Nanobody replacements at a helical site on a bacterial DsrE family protein

The site on this bacterial DsrE family protein posed a problem of mixed chemistry. Its helices exposed leucine, valine and methionine side chains right beside amides and charged groups, so a binder had to cover nonpolar surface without leaving polar atoms buried and unpaired.

Target sequence: MDGQHLHILWTNADPVVFDKMVLMYAVNSLVRGWWEKVTVILWGETSRLAAADPAVKERIVLAMEQGVKFSACITCAKELGVEQALRDMGLEVISWGPPLTELLKTRAPLLTV

Starting nanobody (VHH): QVQLVESGGGMVQPGGSLRLSCAASGFTFRRYNMAWVRRAPGKGPEWVSTIYVLFGWTYYADSVKGRFTISRDNAKNTLYLQMNSLKPEDTALYYCAREKAGRGKDALKNIDYWGQGTQVTVSS

The two are predicted to dock like this:
């Protein structure tokens, strides 16, 4: 069951990497049925990119409407001053330390970008 | 209020072409996946084609692949279906349709709004 839920730990804040790799794979995965669920985890500079870049923000909102889940690490978001901006976009903002540890220990499907 | 208004249907001989249009209003067109569905005489609805947001991917029913092309113009809030090499079995009422978030294999279950349809008749 959880083997059909892909997590993408998205840390590379290059906008081309976001759009042409992370977003393209996440959206296509749902459209083509390669994965039942896809969660993109924002941790690091990607939280600031999502909050600050209008083009990136718009495409995240569209991807969420297509069913991709976006979730940011709360501690990182607070330290970067973007927590409220990410919540206002509709992103989940939670502590990711324990859930990421669980994904790693159980060898759940996890892609790091 | 969501409105989808199709046009461009008509009578055409086998092998001919038609271009259908769908004028959309009452919602933010560029944010929705859009589809064409048809209903042949005495038959239930048949999904024809979908065009997705974000990357513009298009998918087609096997019966029309290679002959039909779905497209959209977000600036004009208009969906199109170019139909080439038409066959008598393409005779149907063609509906413009809006799709909810496009998950799953059954495109018809994802449709939340339909137009009134435009009639396409292919006969000698």
């Amino acid at each position: 069951m959880d083997g059909q839920h892909l997590h993408i730990l998205w840390t590379n804040a290059d906008p081309v990497v976001f759009d042409k790799m992370v977003l393209m794979y996440a959206v296509n995965s749902l459209v083509r049925g390669w994965w039942e669920k896809v969660t993109v985890i924002l941790w690091g500079e990607t939280s600031r990119l999502a909050a600050a870049d209008p083009a990136v923000k718009e495409r995240i909102v569209l991807a969420m409407e297509q069913g991709v889940k976006f979730s940011a690490c709360i501690t990182c978001a607070k330290e970067l001053g973007v927590e409220q901006a990410l919540r206002d976009m509709g992103l989940e903002v939670i502590s990711w330390g324990p859930p990421l540890t669980e994904l790693l220990k159980t060898r759940a499907p996890l892609l790091t970008v | 209020q969501v409105q989808l208004v199709e046009s461009g249907g008509g009578m055409v001989q086998p092998g001919g072409s038609l271009r259908l249009s769908c004028a959309a209003s009452g919602f933010t067109f560029r944010r929705y996946n859009m589809a064409w569905v048809r209903r042949a005489p005495g038959k239930g609805p048949e999904w024809v084609s979908t065009i997705y947001v974000l990357f513009g991917w298009t998918y087609y029913a096997d019966s029309v692949k290679g002959r039909f092309t779905i497209s959209r113009d977000n600036a004009k809030n208009t969906l199109y279906l170019q139909m080439n090499s038409l066959k008598p079995e393409d005779t149907a009422l063609y509906y413009c349709a809006r799709e909810k978030a496009g998950r799953g294999k059954d495109a018809l279950k994802n449709i939340d709004y339909w137009g009134q349809g435009t009639q396409v008749t292919v006969s000698s």

All structures and effects on binding described here were computed, not measured. Residues are numbered sequentially along each chain, not by an antibody scheme. Each step was made on, and compared with, the working design, meaning the best one up to that point.

Step 1, p.Arg30His + p.Arg103Asn, left predicted affinity about the same. In CDR1, Arg30 had formed a salt bridge with target Glu58, while histidine found no lasting partner. In CDR3, Arg103 had hydrogen-bonded to the backbone of target Gly67, while asparagine only grazed target Leu30 and Trp35. A new hydrogen bond from binder Tyr59 to target Asn28 may have offset these losses. The starting design was retained.

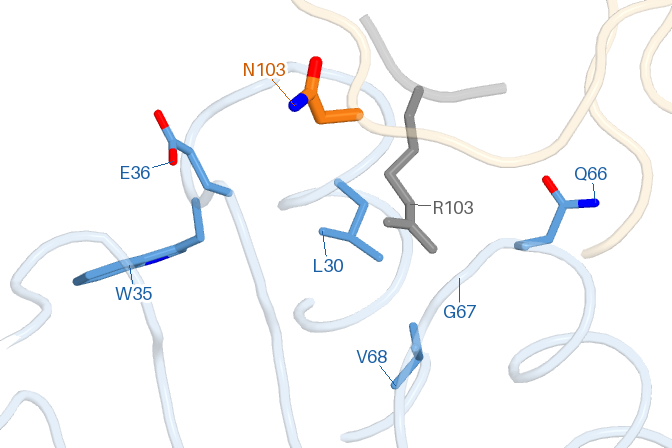
The p.Arg103Asn replacement, with the old side chain gray, the new one orange, and target residues including Leu30, Trp35 and Gly67 blue. Dashes in these pictures mark polar contacts in a single prediction; the text follows the consensus of the predictions, so the two can differ.

Step 2, p.Val53Tyr + p.Leu54Ile, was predicted to weaken binding greatly. In CDR2, Val53 had rested against target Gln66, and Leu54 had sat among target Val27, Arg59, Leu62 and Ala63. The variant could not be placed reliably. A bulky ring or a newly beta-branched side chain may have fitted poorly, but their effects could not be separated.

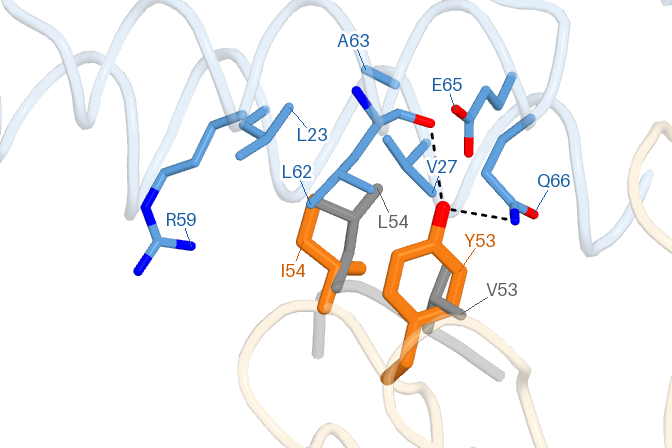
The p.Val53Tyr + p.Leu54Ile pair with target Val27, Arg59, Leu62 and Gln66.

In step 3, p.Val53Thr + p.Trp57Thr + p.Arg103Ser, the predicted effect was strongly negative. Besides altering the residues facing target Gln66 and Gly67, this removed the CDR2 indole that had covered target Met24, Val27 and Asn28. No trustworthy binding geometry emerged, so lost nonpolar coverage was only a plausible explanation.

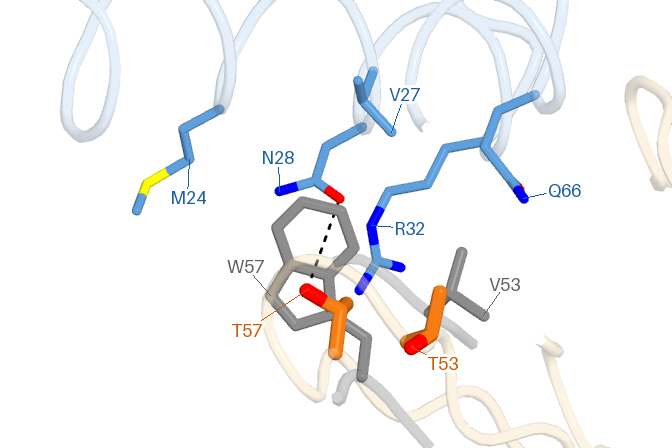
The p.Val53Thr + p.Trp57Thr replacements with target Met24, Val27, Asn28 and Gln66.

Step 4, p.Gly104Leu, was predicted to strengthen binding. The CDR3 glycine had made no persistent contact, whereas Leu104 formed a main-chain hydrogen bond with the backbone of target Val31, and binder Arg103 settled against target Gly33. Since the new bond did not involve the side chain, leucine may have helped by restricting a flexible loop. It entered the working design.

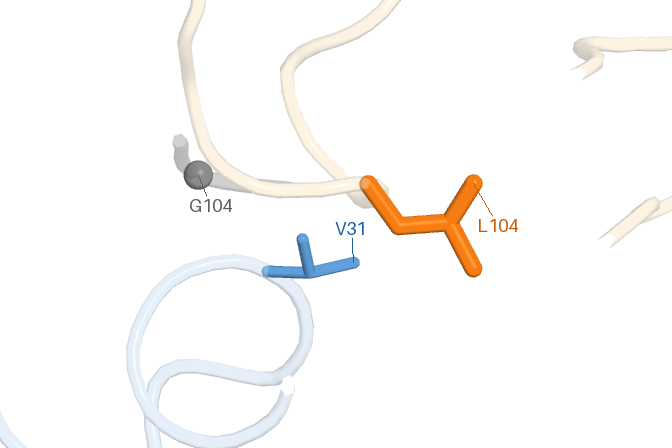
The p.Gly104Leu replacement beside target Val31, with the old binder laid onto the new pose.

With p.Arg30Ser + p.Phe55Tyr in step 5, predicted affinity was lower. Tyr55 in CDR2 preserved the ring contacts with target Leu23 and Met24 and added hydrogen bonds to the backbone of target Asp19 and Met24. However, Ser30 gave up the salt bridge to target Glu58, and binder Leu54 lost its hold on target Arg59. The losses apparently outweighed the gains, though neither replacement was tested alone.

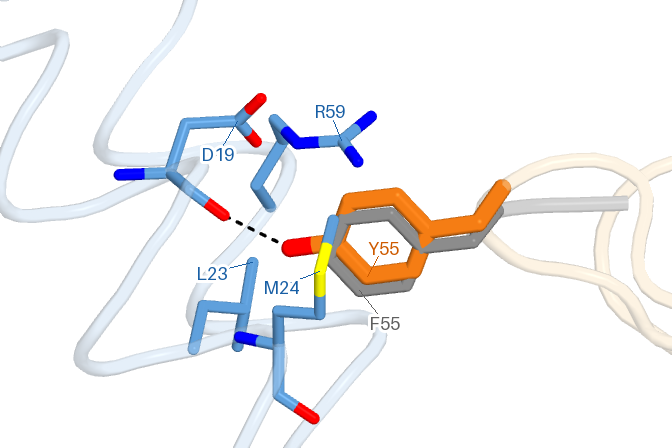
The p.Phe55Tyr replacement with target Asp19, Leu23, Met24 and Arg59.

Step 6, p.Phe55Thr, was predicted to destabilize the complex severely. Phenylalanine had lain against target Leu23 and Met24, but threonine kept no stable contact, and binder Val53 also left target Gln66. This single replacement suggested that a short, polar side chain could not cover the hydrophobic patch as the ring had.

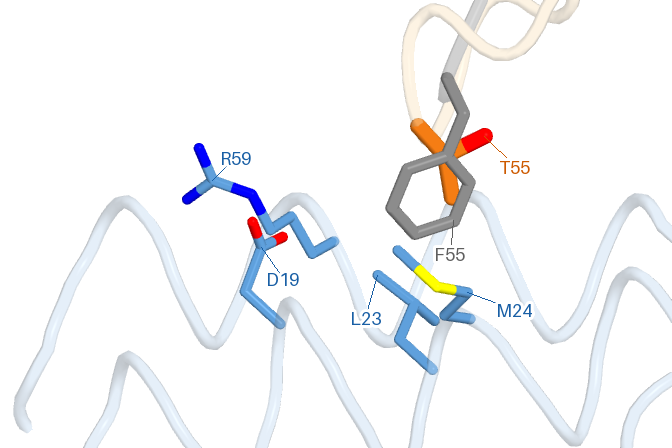
The p.Phe55Thr replacement with target Asp19, Leu23 and Met24.

For step 7, p.Arg31Met + p.Val53Thr + p.Trp57Asn, predicted affinity was much lower. Met31 in CDR1 still touched target Leu62 but could not reproduce arginine's salt bridge to target Glu65. Thr53 lost valine's contact with target Gln66, and Asn57 traded tryptophan's broad coverage for a hydrogen bond to target Asn28. Any of these losses could have contributed.

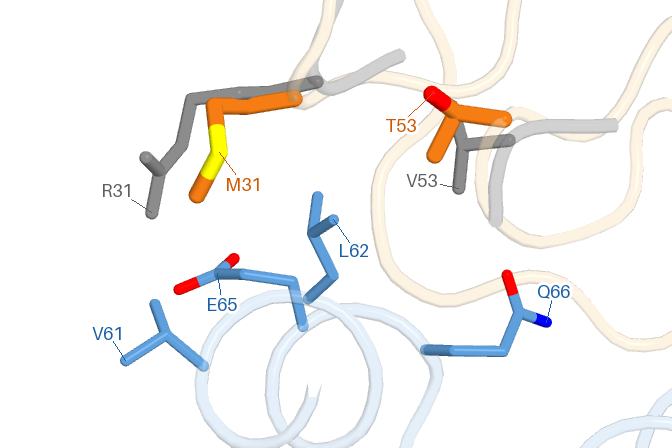
The p.Arg31Met + p.Val53Thr replacements with target Leu62, Glu65 and Gln66.

Step 8, p.Phe55Asn + p.Tyr59Arg, had a large negative predicted effect. Binder Tyr59 had only brushed target Asn28 and Arg32, while Phe55 had covered target Leu23 and Met24. The new pose was too uncertain to interpret. Losing the ring at position 55 echoed step 6, and an arginine near target Arg32 might have added repulsion.

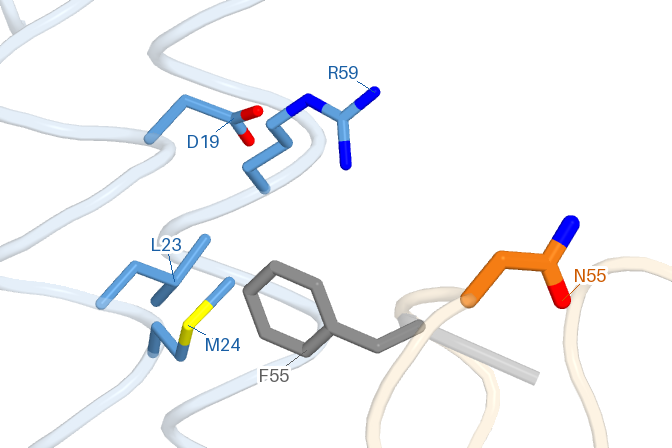
The p.Phe55Asn replacement with target Asp19, Leu23 and Met24.

In step 9, p.Leu54Arg + p.Phe55Leu was predicted to weaken binding sharply. Arg54 reached target Glu58, but Leu55 only skimmed the surface around target Leu23, and the nanobody shifted. Binder Arg30 and Arg31 lost their salt bridges to target Glu58 and Glu65. The new charge pair seemed to come at the expense of established ones.

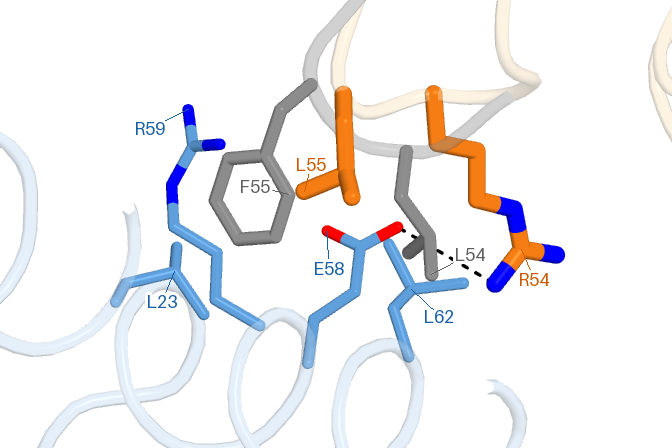
The p.Leu54Arg + p.Phe55Leu pair with target Leu23, Glu58, Arg59 and Leu62, the old binder laid onto the new pose.

Step 10, p.Trp57Phe + p.Gly102Thr + p.Leu104Gly, gave far lower predicted affinity. The smaller ring of Phe57 retained target Met24 and Asn28 but no longer reached Val27. In CDR3, Thr102 exchanged glycine's faint contact with target Val31 for an equally faint one with Glu65. Restoring Gly104 removed the backbone bond to target Val31, undoing step 4 and probably explaining part of the decline.

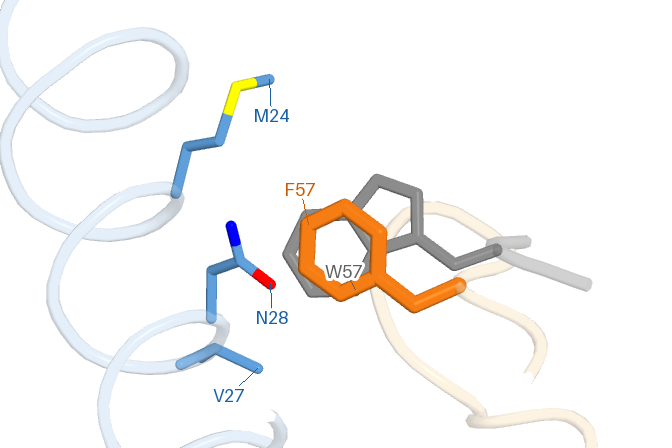
The p.Trp57Phe replacement with target Met24, Val27 and Asn28.

Step 11, p.Ala107Pro + p.Asn110Gly, was predicted to stabilize the complex. Neither CDR3 position held a steady target contact before or after. Elsewhere, binder Tyr59 gained a hydrogen bond to target Asn28, and it and Leu104 closed onto target Val31, although Arg103 left target Gly33. Proline restricts the backbone and glycine permits unusual turns, so the pair may have reshaped the loop. Both joined Leu104 in the working design.

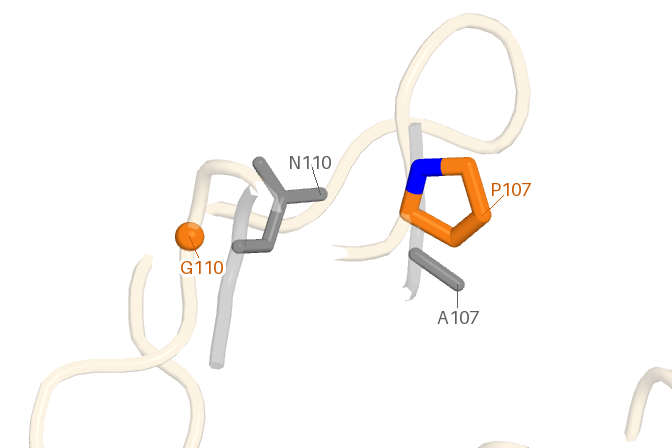
The p.Ala107Pro + p.Asn110Gly pair, with no target residue near enough to be drawn.

For p.Gly102Thr alone, in step 12, the predicted effect was negative. Like glycine, threonine made only glancing contact with target Val31 and Gln66. Binder Tyr52 gained contacts with target Val27 and Gln66, but Leu54 lost its backbone bond to target Arg59 and its contact with Ala63, and Tyr59 lost its bond to target Asn28. The added bulk seemed to disturb the interface without engaging the target itself.

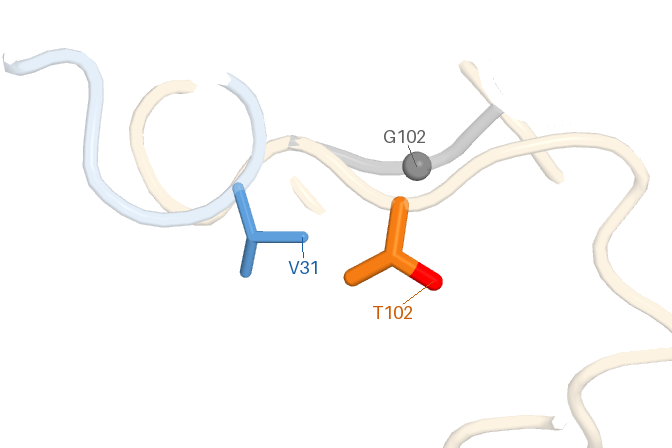
The p.Gly102Thr replacement beside target Val31.

Step 13, p.Arg103Leu, made predicted affinity much lower. In the working design, Arg103 lay against target Leu30 and hydrogen-bonded to the backbone of target Leu30 and Gln66. Leucine's side chain could form no such bonds and scarcely reached Leu30 or Val31. Since asparagine had been tolerated in step 1, polarity may have mattered more than charge, although that was a different background.

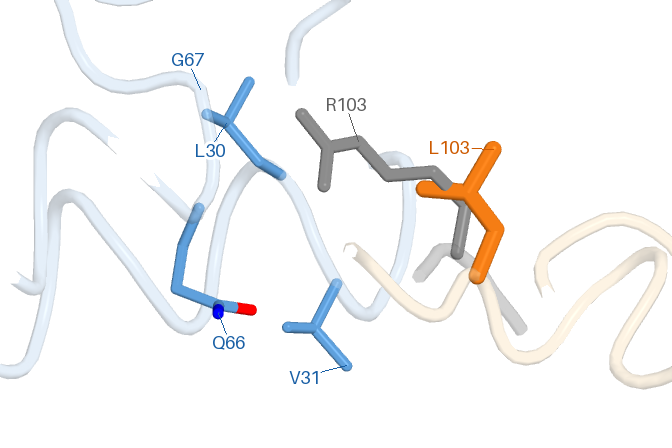
The p.Arg103Leu replacement with target Leu30, Val31, Gln66 and Gly67.

In step 14, p.Asn33Ser + p.Phe55Tyr + p.Gly102Thr, the predicted effect was positive. Shortening Asn33 in CDR1 removed its hydrogen bond to target Gln66, while Thr102 now bonded to that glutamine through its own backbone and pressed against target Val31. Tyr55 bonded to the backbone of target Asp19 and Met24 and covered Leu23, Met24 and Val27. Binder Tyr52 gained contact with target Val27 and Gln66, whereas Leu54 kept only target Leu62.

All three replacements were carried forward. Tyr55 and Thr102 had each appeared in unfavorable steps, so context evidently mattered. Ser33 may have freed target Gln66 to pair with CDR3, but no variant isolated that contribution.

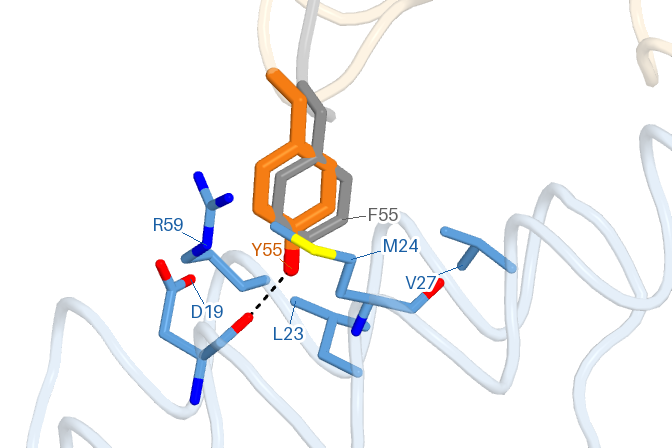
The p.Phe55Tyr replacement with target Asp19, Leu23, Met24 and Val27.

Step 15, p.Leu54Asp, was predicted to destabilize the complex greatly. Aspartate stayed against target Leu62 and gained a salt bridge to target Arg59. However, binder Tyr52 lost target Val31, Val53 lost target Gln66, and Tyr55 lost its bond to target Met24. The ion pair probably could not repay both this disruption and the cost of stripping water from a carboxylate.

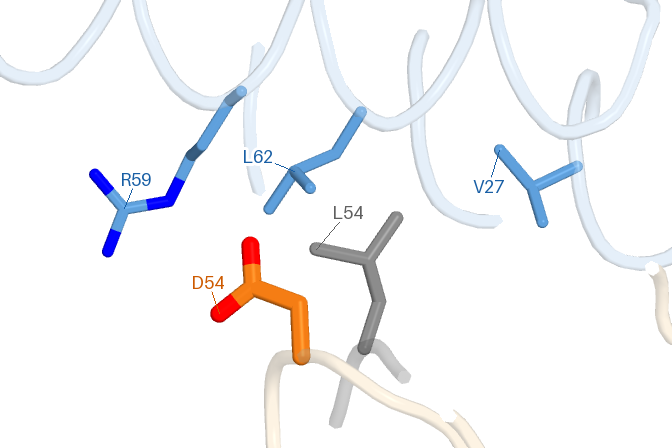
The p.Leu54Asp replacement with target Val27, Arg59 and Leu62.

With p.Lys100Asp + p.Thr102Gly in step 16, predicted affinity was far lower. Both CDR3 positions lost their backbone hydrogen bonds to target Gln66, and Gly102 hardly reached target Val31. Asp100 also brought a negative charge near target Glu65, which may have been repulsive. Binder Leu54 recovered its earlier contacts, evidently without compensating.

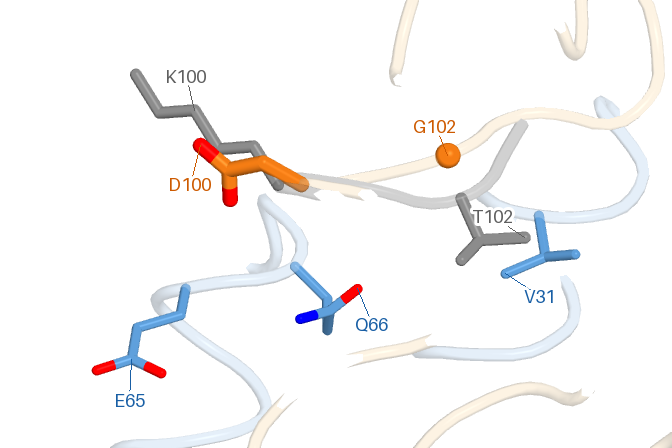
The p.Lys100Asp + p.Thr102Gly pair with target Val31, Glu65 and Gln66.

Step 17, p.Val53Asp, had a strongly negative predicted effect. Valine had nestled against target Leu62 and Gln66, while aspartate only brushed Gln66. Binder Tyr52 also lost target Val31, and Tyr55 and Trp57 lost target Val27. A charge beside this nonpolar surface appeared to loosen much of CDR2.

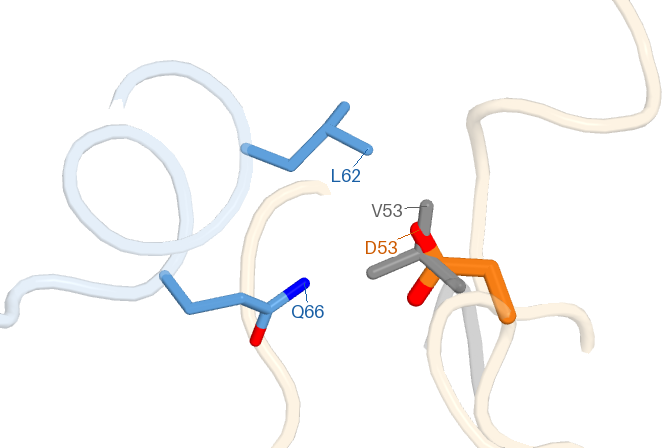
The p.Val53Asp replacement with target Leu62 and Gln66.

After p.Arg30Tyr in step 18, predicted affinity was essentially unchanged. A hydrogen bond to target Glu58 took the place of the salt bridge. As in step 1, binder position 30 seemed tolerant, here perhaps helped by Arg31 also pairing with that glutamate. The working design kept Arg30.

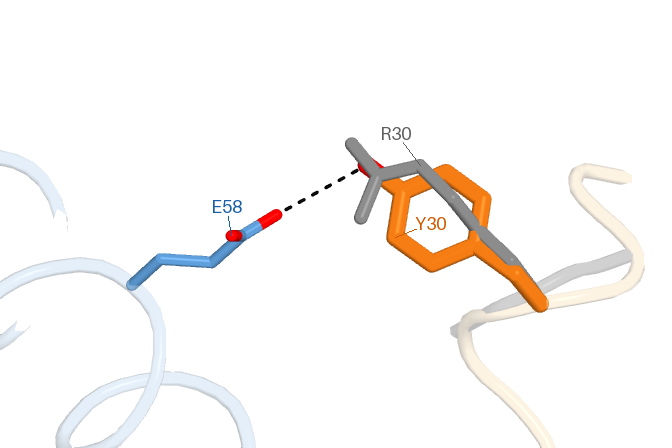
The p.Arg30Tyr replacement beside target Glu58.

Step 19, p.Arg31Ile + p.Leu104Val, was predicted to weaken binding substantially. Ile31 still touched target Leu62 but lacked arginine's salt bridges to target Glu58 and Glu65. Val104 preserved the backbone bond and packing with target Val31 but fell short of Arg32. Lost charge pairing was a likely cause, consistent with step 7, although Arg31 was never replaced alone.

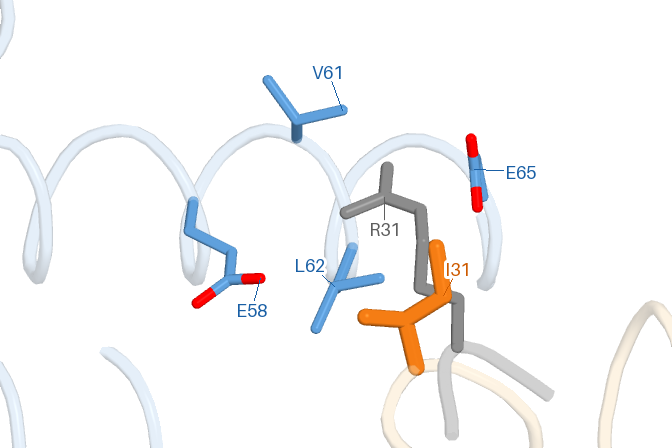
The p.Arg31Ile replacement with target Glu58, Leu62 and Glu65.

The best design overall came from step 14 and carried p.Asn33Ser + p.Phe55Tyr + p.Gly102Thr + p.Gly104Leu + p.Ala107Pro + p.Asn110Gly. Its predicted affinity was much higher than that of the starting nanobody, and its interface was modelled with confidence.

Final sequence: QVQLVESGGGMVQPGGSLRLSCAASGFTFRRYSMAWVRRAPGKGPEWVSTIYVLYGWTYYADSVKGRFTISRDNAKNTLYLQMNSLKPEDTALYYCAREKATRLKDPLKGIDYWGQGTQVTVSS

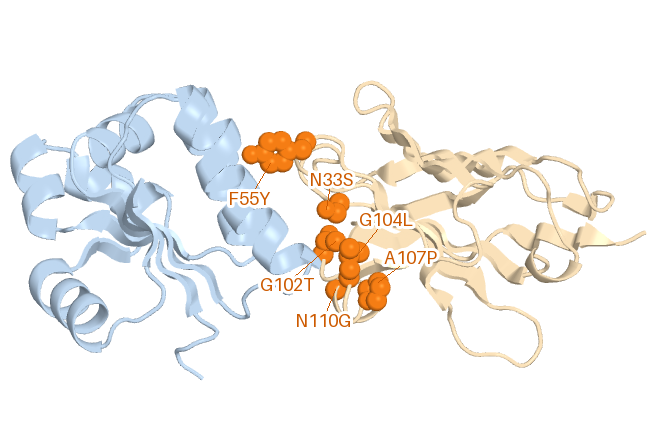
The whole final complex, with the target pale blue, the binder pale orange, and side chains that differ from the start as orange spheres.

Overall, the predictions favored a hydrophobic, aromatic CDR2. Binder Val53 and Leu54 supplied aliphatic contact with target Leu62, while the rings of Tyr52, Tyr55, Trp57 and Tyr59 covered target Leu23, Met24, Val27 and Val31. Beside this core, they favored arginine at binder position 31 facing target Glu58 and Glu65, with more freedom at position 30. The preferred CDR3 used the backbone of Lys100, Thr102 and Leu104 to bond to target Gln66 and Val31, and kept a hydrogen-bonding side chain at 103. Pro107 and Gly110 were favored as a pair, and Ser33, Tyr55 and Thr102 as a set. The predictions argued against charges at binder positions 53 and 54, smaller side chains at 55 and 57, nonpolar ones at 31 and 103, glycine at 104, and new salt bridges gained at the cost of existing packing.